The target is the hydrogenase maturation nickel metallochaperone HypA from Actinomycetota.

Target sequence: MTTTPFDGNASAGDLADVFAFDVTVARTTCALCGDTRPLAELHAYIRAPGSVLRCATCGHVQVRLVRAEHRAWLDLTGVSVLQLPVASA

Starting minibinder sequence: NEEDEEIKKLIKSLIKFLEKLQDRVEEKKEEGGDKDELEEIFDVIKFLIKIIKEILKNGADPQDVMELIKVIIAFIKQVEEMIERADD

The predicted pose of the binder on its target:
């Protein structure tokens, strides 16, 4: 059961709480092949400002990220499930 | 307002430039460049275009847009330098 839906203003705070830990321990499920593993094990191409993370099993693009100084854009269309640890406080 | 219109014009120019850069990256792949690296660069350009097009459609905080423009310009320079070295 999801406990709290996000909204525009609360989402900024709640998303920061969700990512207050090392997000690379989150697990992704590939939208194409179903492979589920820690995000840190995906095949990564990192060239600032952009990053591309590909499924280690089938090569499908799972995650794309662009970072600026105070904002980031994250594309998760290649991930069917994102499994997250929850901050304890 | 007039600042928003100038930013939109800049964004539209960046889209066209990024689309041309994407074509140059694809050409370099066909000429035998590092296909793995160039494919990943292609995907980053694709995502930048997607972000910018969403900003044109839906709007965004001008400060966030200016920050994005800065990183796009820096990225373009990196890609152009990589392509120019391969042309020699």
């Amino acid at each position: 059961m999801t406990t709290t839906p996000f909204d525009g203003n609360a989402s900024a705070g709640d998303l920061a709480d969700v990512f207050a830990f090392d997000v690379t321990v989150a697990r992704t499920t590939c939208a194409l092949c179903g492979d589920t593993r820690p995000l840190a094990e995906l095949h990564a191409y990192i060239r600032a400002p952009g990053s591309v993370l590909r499924c280690a099993t089938c090569g499908h693009v799972q995650v794309r990220l662009v970072r600026a100084e105070h904002r980031a854009w994250l594309d998760l269309t290649g991930v069917s499930v994102l499994q997250l640890p929850v901050a304890s406080a | 307002n007039e600042e928003d219109e100038e930013i939109k014009k800049l964004i539209k120019s960046l889209i066209k430039f990024l689309e041309k850069l994407q074509d140059r990256v694809e050409e370099k792949k066909e000429e035998g460049g590092d296909k793995d690296e160039l494919e990943e660069i292609f995907d980053v350009i694709k995502f930048l275009i997607k972000i910018i097009k969403e900003i044109l459609k839906n709007g965004a905080d001008p400060q966030d847009v200016m920050e994005l423009i800065k990183v796009i310009i820096a990225f373009i320079k990196q890609v152009e330098e990589m392509i120019e070295r391969a042309d020699d």

Every structure and binding outcome here is computed from a model of the interface rather than measured.

## Candidate 1: E40W + V71G

In the starting design, the first incumbent, binder Glu40 lies against target Tyr45 and forms a salt bridge with Arg54, while binder Val71 touches target Pro49 and Ala68. Under E40W + V71G, the interface is predicted to become far weaker, and the pair is dropped. The binder cannot be placed reliably, so contacts offer no explanation. Tryptophan may be too bulky here, and glycine may loosen its helix.

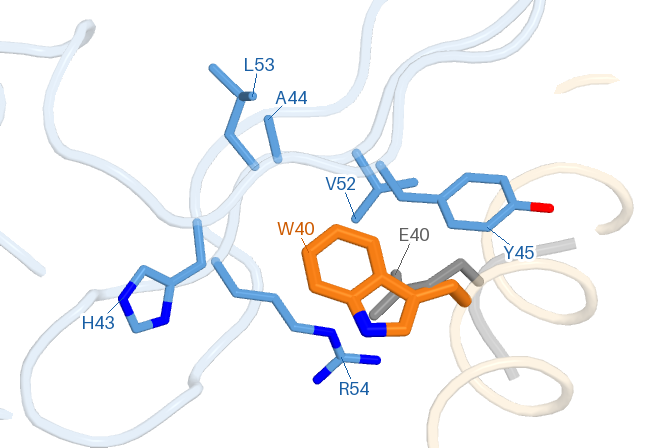
E40W near target Tyr45, Val52 and Arg54, with the old side chain gray, the new one orange and target residues blue. Throughout, dashed lines are the polar contacts of just the one model drawn; a bond that most other predictions lack is treated as absent in the text.

## Candidate 2: K50E + V71I

Binder Lys50 pairs with target Asp75 but sits near the like-charged Arg64; binder Val71 rests on target Pro49 and Ala68. Computationally, this candidate binds comparably to the incumbent, which stays. The new Glu50 pairs with Arg64, and Ile71 keeps valine's partners. Trading one salt bridge for another plausibly gains little.

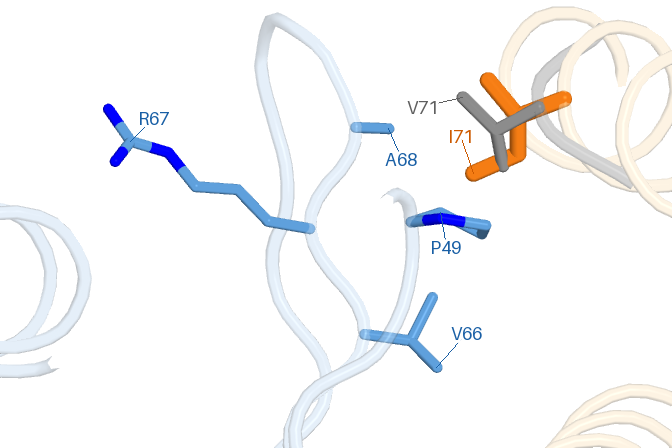
V71I beside target Pro49 and Ala68.

## Candidate 3: E37Q + F47M

Binder Glu37 touches target Tyr45 and pairs with Arg47, while binder Phe47 spans the target strands at Arg64 to Val66 and Trp73 to Asp75. E37Q + F47M is expected to weaken the complex and is set aside. Met47 keeps most of the ring's contacts, but Gln37 only grazes Arg47, and binder Glu40 switches from target Arg54 to Arg47. The disrupted charge pairing may be the cost.

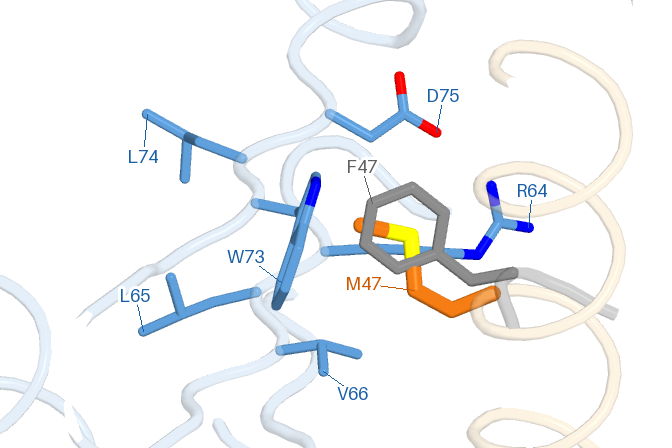
F47M against target Arg64, Val66 and Trp73.

## Candidate 4: E39D + L68V

Binder Glu39 forms a salt bridge with target Arg54, and binder Leu68 leans on target Trp73. In the model, this mutant looks like a step backward, so the incumbent remains. Both replacements keep their chemical character but are shorter and scarcely reach their partners, suggesting that length matters at one or both positions.

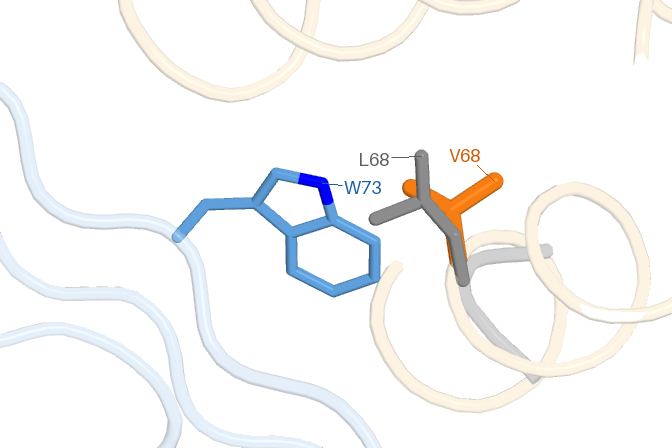
L68V near target Trp73, with the old binder laid onto the new pose.

## Candidate 5: E37P + E67R

Binder Glu37 contacts target Tyr45 and Arg47; binder Glu67 hydrogen-bonds to the target loop at Glu69 and His70. The variant is a weaker predicted binder than the incumbent and is discarded. Pro37 makes no lasting contact and may distort its helix. Arg67 still touches the loop, but without the hydrogen bonds, so either substitution could be responsible.

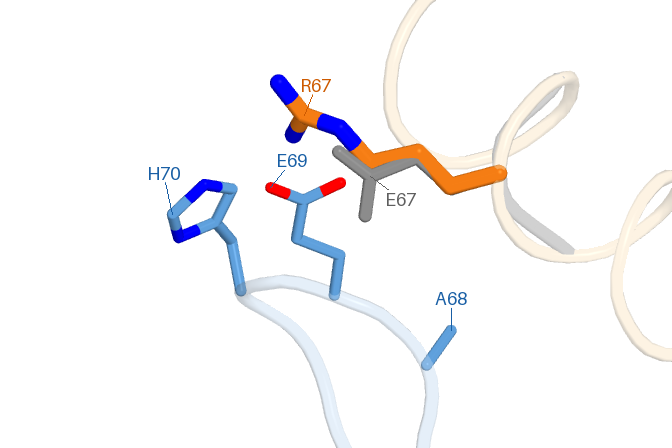
E67R near target Glu69 and His70, with the old binder laid onto the new pose.

## Candidate 6: D36E + D43E

Binder Asp36 has no stable target contact, while binder Asp43 pairs with target Arg54. Under D36E + D43E, the interface is predicted to become far stronger, and this candidate becomes the incumbent.

Glu36 remains out of contact, but Glu43 now rests on target Val61 and forms its salt bridge with Arg64. Glutamate's extra methylene probably supplies both nonpolar contact and the reach to an arginine that otherwise faces binder Lys46 and Lys50. That points to D43E, although it is not tested alone.

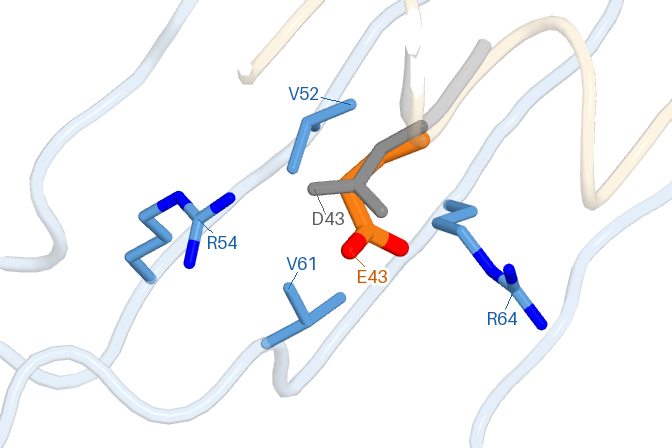
D43E among target Val52, Arg54, Val61 and Arg64.

## Candidate 7: V71A + Q78V

Binder Val71 covers target Pro49 and Ala68, and binder Gln78 hydrogen-bonds to the backbone of target Ala48. Computationally, the candidate binds about as well as the incumbent and is not adopted. Ala71 retains only Pro49, while Val78 exchanges the hydrogen bond for contact with target Arg47. Small losses and gains may cancel.

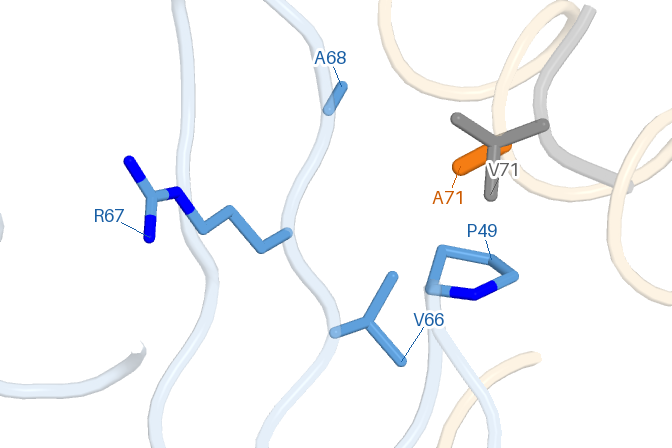
V71A beside target Pro49 and Ala68.

## Candidate 8: E37W + F47W

Binder Glu37 pairs with target Arg47, and binder Phe47 lies across the target strands around Val66 and Trp73. The two tryptophans are expected to weaken the complex, and neither is kept. Trp47 preserves the strand contacts and adds a hydrogen bond to the Trp73 backbone. However, Trp37 disengages and binder Lys50 loses target Asp75, so the missing salt bridges probably outweigh the addition.

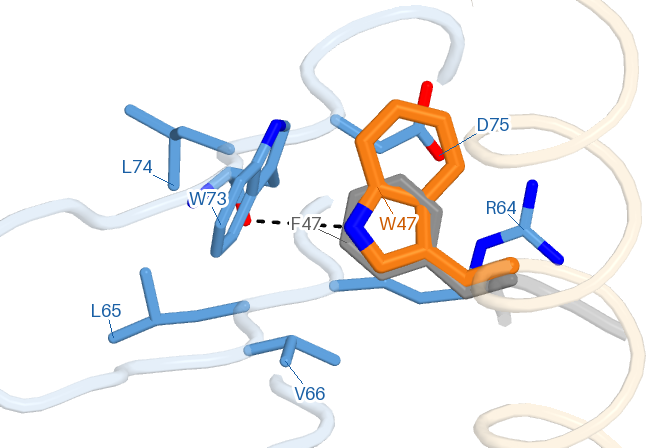
F47W against target Val66, Trp73 and Asp75.

## Candidate 9: E40N + V44I

Binder Glu40 contacts target Tyr45 and Arg54, whereas binder Val44 touches only target Gly50. In the model, the mutant looks like an improvement, and both substitutions join D36E + D43E in the incumbent.

Asn40 stays on Tyr45 and holds Arg54 through a hydrogen bond instead of a salt bridge. Ile44 extends to target Tyr45 and Val52, and binder Gln78 gains a hydrogen bond to target Arg47. Fuller hydrophobic packing by isoleucine is a likely contributor, though the two substitutions cannot be separated.

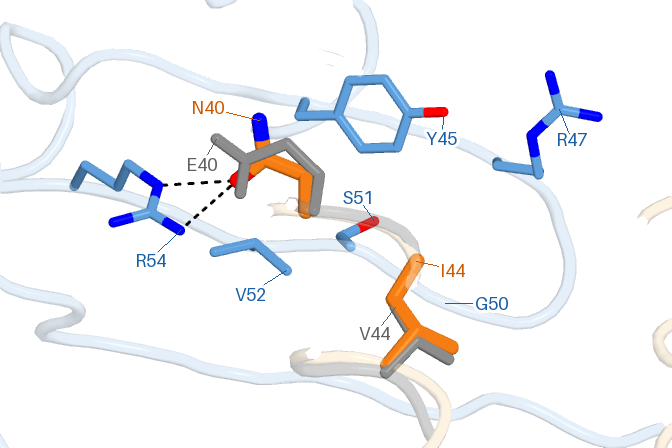
E40N + V44I near target Tyr45, Gly50, Val52 and Arg54.

## Candidate 10: K50R + D61S

Binder Lys50 sits by target Arg64 and Asp75, while Asp61, in a binder loop, has no regular partner on the target. In predicted binding, the variant is much like the incumbent, which stands. Arg50 reproduces both the attraction to Asp75 and the repulsion from Arg64, and Ser61 stays unengaged, which probably explains the tie.

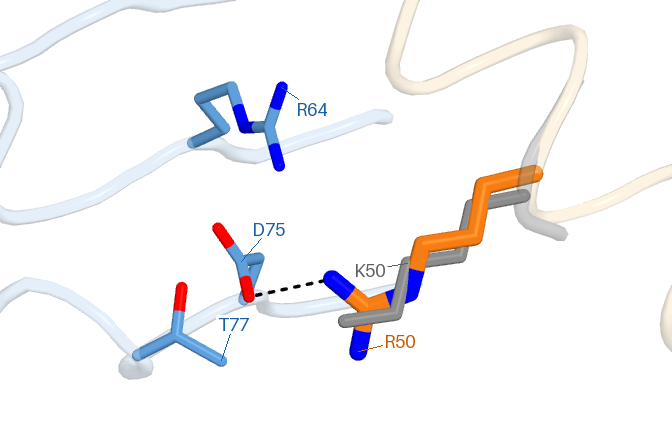
K50R near target Arg64, Asp75 and Thr77.

## Candidate 11: N40D + K50R

Binder Asn40 touches target Tyr45 and hydrogen-bonds to Arg54; binder Lys50 pairs with target Asp75. Under N40D + K50R, the modelled interface becomes neither stronger nor weaker, so nothing is carried forward. Asp40 restores a salt bridge to Arg54, and Arg50 again mimics lysine. A neutral hydrogen bond apparently serves Arg54 about as well as a charge does.

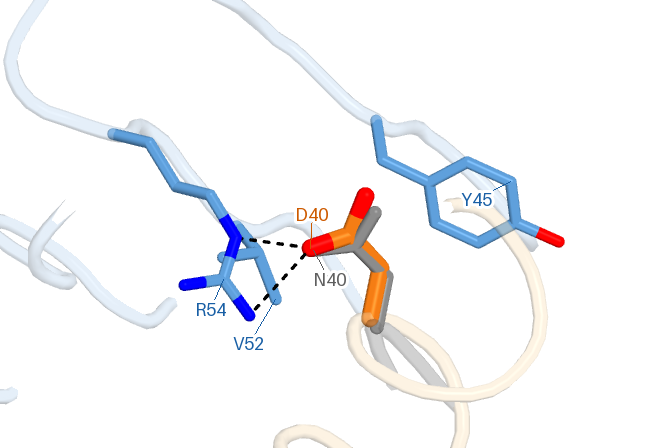
N40D beside target Tyr45, Val52 and Arg54.

## Candidate 12: N40D + F75Y

Binder Asn40 contacts target Tyr45 and Arg54, and binder Phe75 lies on target Arg47 and Pro49. Computationally, this candidate binds less favorably than the incumbent and is dropped. Asp40 again pairs with Arg54, but binder Tyr75, Ile41 and Gln78 all lose contacts with Arg47. Since N40D is tolerated in the previous candidate, tyrosine's added hydroxyl is the likelier cause.

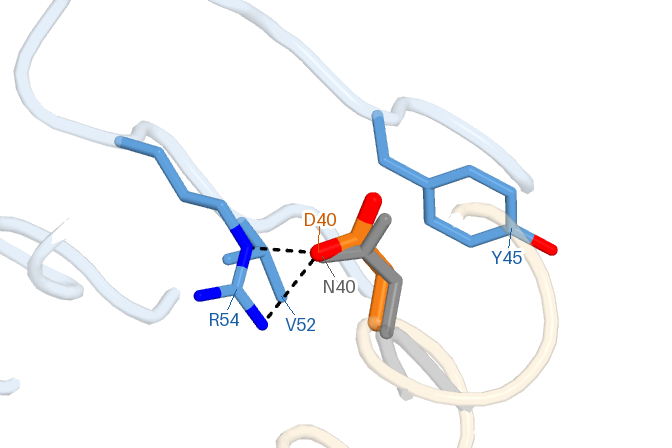
N40D with target Tyr45, Val52 and Arg54.

## Candidate 13: I44F + Q78W

Binder Ile44 nestles against target Tyr45, Gly50 and Val52, while binder Gln78 hydrogen-bonds to target Arg47 and Ala48. I44F + Q78W is expected to weaken the complex, leaving the incumbent in place. Phe44 gives up Tyr45 for target Pro49 and Val66, and Trp78 touches Arg47 without hydrogen bonding. Binder Ile41 and Phe75 also lose Arg47, suggesting that the larger rings disturb neighboring packing.

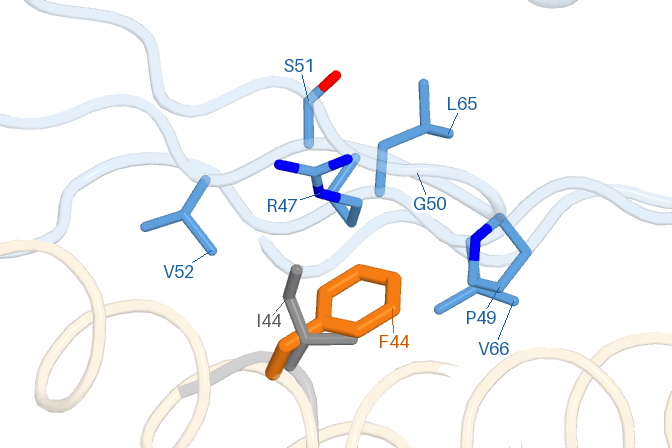
I44F among target Pro49, Gly50, Val52 and Val66.

## Candidate 14: I44Q + I51M

Binder Ile44 meets target Tyr45, Gly50 and Val52, and binder Ile51 meets target Val66 and Trp73. In the model, this mutant looks like a large step backward and is rejected. Gln44 hydrogen-bonds to the backbone of target Arg47 and Gly50 but loses isoleucine's packing, while Met51 keeps only Trp73. The new polar bonds seem unable to repay the lost hydrophobic contact and the cost of stripping water from an amide.

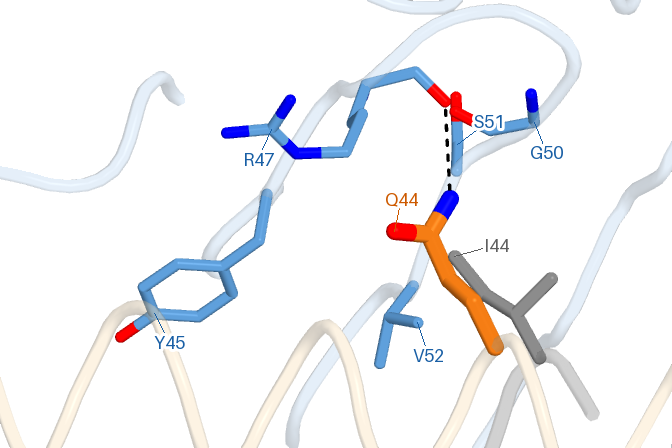
I44Q near target Tyr45, Arg47, Gly50 and Val52.

## Candidate 15: F47I + E67D

Binder Phe47 spans the target strands bearing Val66 and Trp73; binder Glu67 hydrogen-bonds to the backbone and side chain of target His70. The variant is about level with the incumbent in predicted binding and does not replace it. Ile47 retains target Arg64, Val66 and Asp75, and Asp67 keeps the bond to the His70 side chain. These surviving contacts may be sufficient.

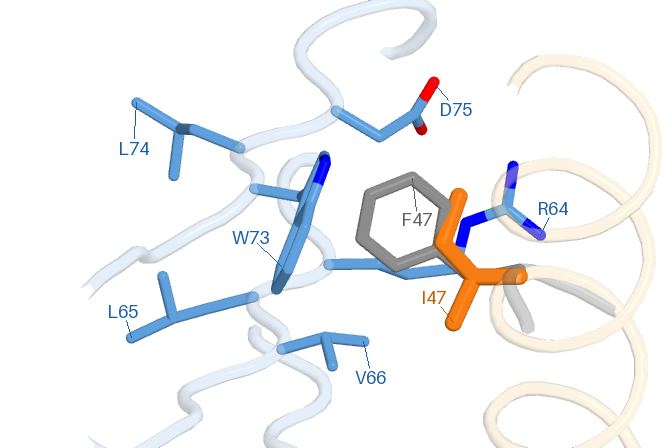
F47I against target Arg64, Val66 and Asp75.

## Candidate 16: G33K + E67D

Gly33, in a binder loop, makes no consistent target contact, while binder Glu67 holds target His70. Under G33K + E67D, the predicted interface is essentially as strong as before, and the incumbent stays. Lys33 finds no partner, and Asp67 again hydrogen-bonds to His70, supporting the idea that either acid suits this position.

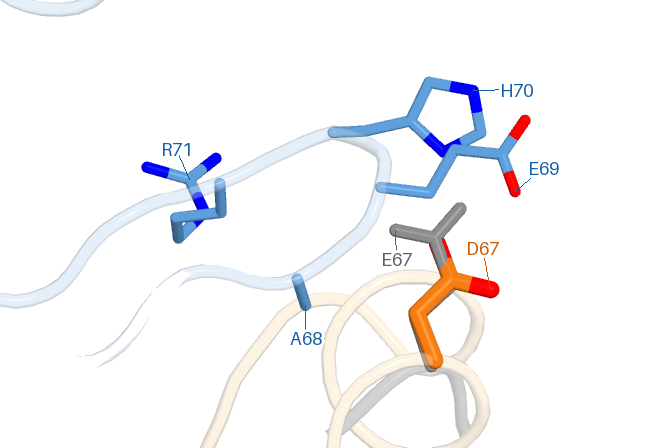
E67D beside target Glu69, His70 and Arg71.

## Candidate 17: E67T + L68Y

Binder Glu67 bonds to target His70, and binder Leu68 contacts target Trp73. Computationally, the candidate binds unfavorably compared with the incumbent and is set aside. Tyr68 still meets Trp73, but Thr67 loses His70, and binder Asp64 no longer rests against target Arg71. As with E67R, the missing hydrogen bonds may matter, though tyrosine's bulk could contribute.

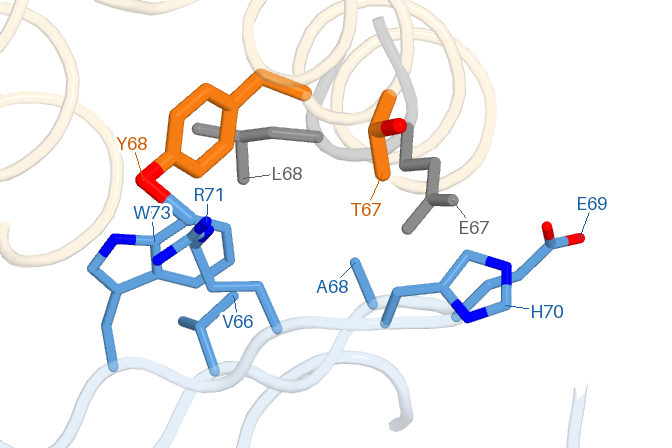
E67T + L68Y near target His70, Arg71 and Trp73.

## Candidate 18: K46Q + F47L

Binder Lys46 lies near the similarly charged target Arg64, and binder Phe47 covers the adjoining strands. K46Q + F47L is expected to leave the strength of the complex about unchanged and is not kept. Gln46 only brushes Arg64, while Leu47 retains target Arg64 to Val66 and Asp75 but loses Trp73 and Leu74. Relieved repulsion may offset reduced packing, or neither may matter much.

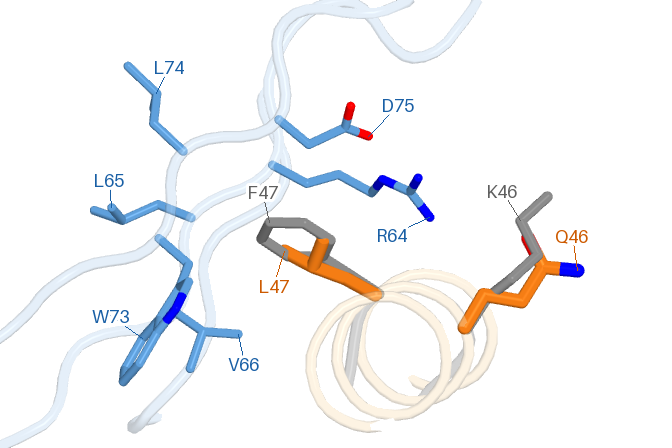
K46Q + F47L near target Arg64, Val66 and Asp75.

## The resulting design

The best design is candidate 9, carrying D36E + E40N + D43E + V44I. Its interface is confidently modelled, and it is predicted to bind far better than the start.

Final sequence: NEEDEEIKKLIKSLIKFLEKLQDRVEEKKEEGGDKEELENIFEIIKFLIKIIKEILKNGADPQDVMELIKVIIAFIKQVEEMIERADD

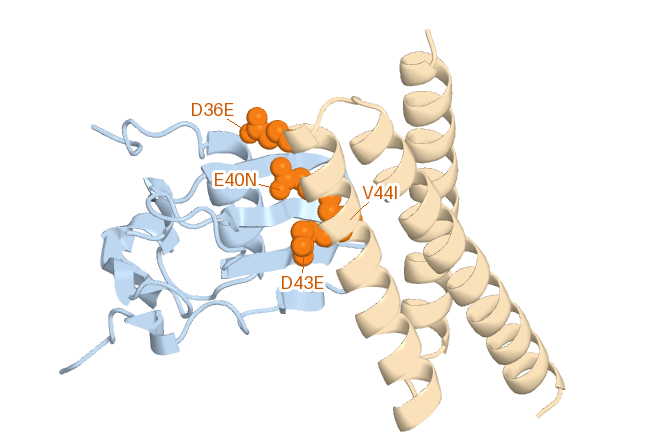
The final complex, with the target pale blue, the binder pale orange and side chains that differ from the start as orange spheres.

## What the target wants

The predictions favor a hydrophobic center on the binder's second and third helices: Ile44 against target Tyr45 and Val52, Ile51 and Leu68 against target Trp73, and Phe75 against target Arg47 and Pro49. Binder position 47 appears to accept phenylalanine, isoleucine or leucine over target Val66, and position 71 accepts alanine, valine or isoleucine.

Around that center, they favor polar side chains that reach their partners: binder Glu43 for target Arg64, binder Glu37 for target Arg47, asparagine or aspartate at binder position 40 for target Arg54, and an acid at binder position 67 for target His70.

They disfavor binders that replace Glu37, put tryptophan at 40, put glutamine or phenylalanine at 44, shorten or enlarge Leu68, or carry glycine at 71 or tyrosine at 75. Because every candidate changes two residues, these single-position preferences remain inferences.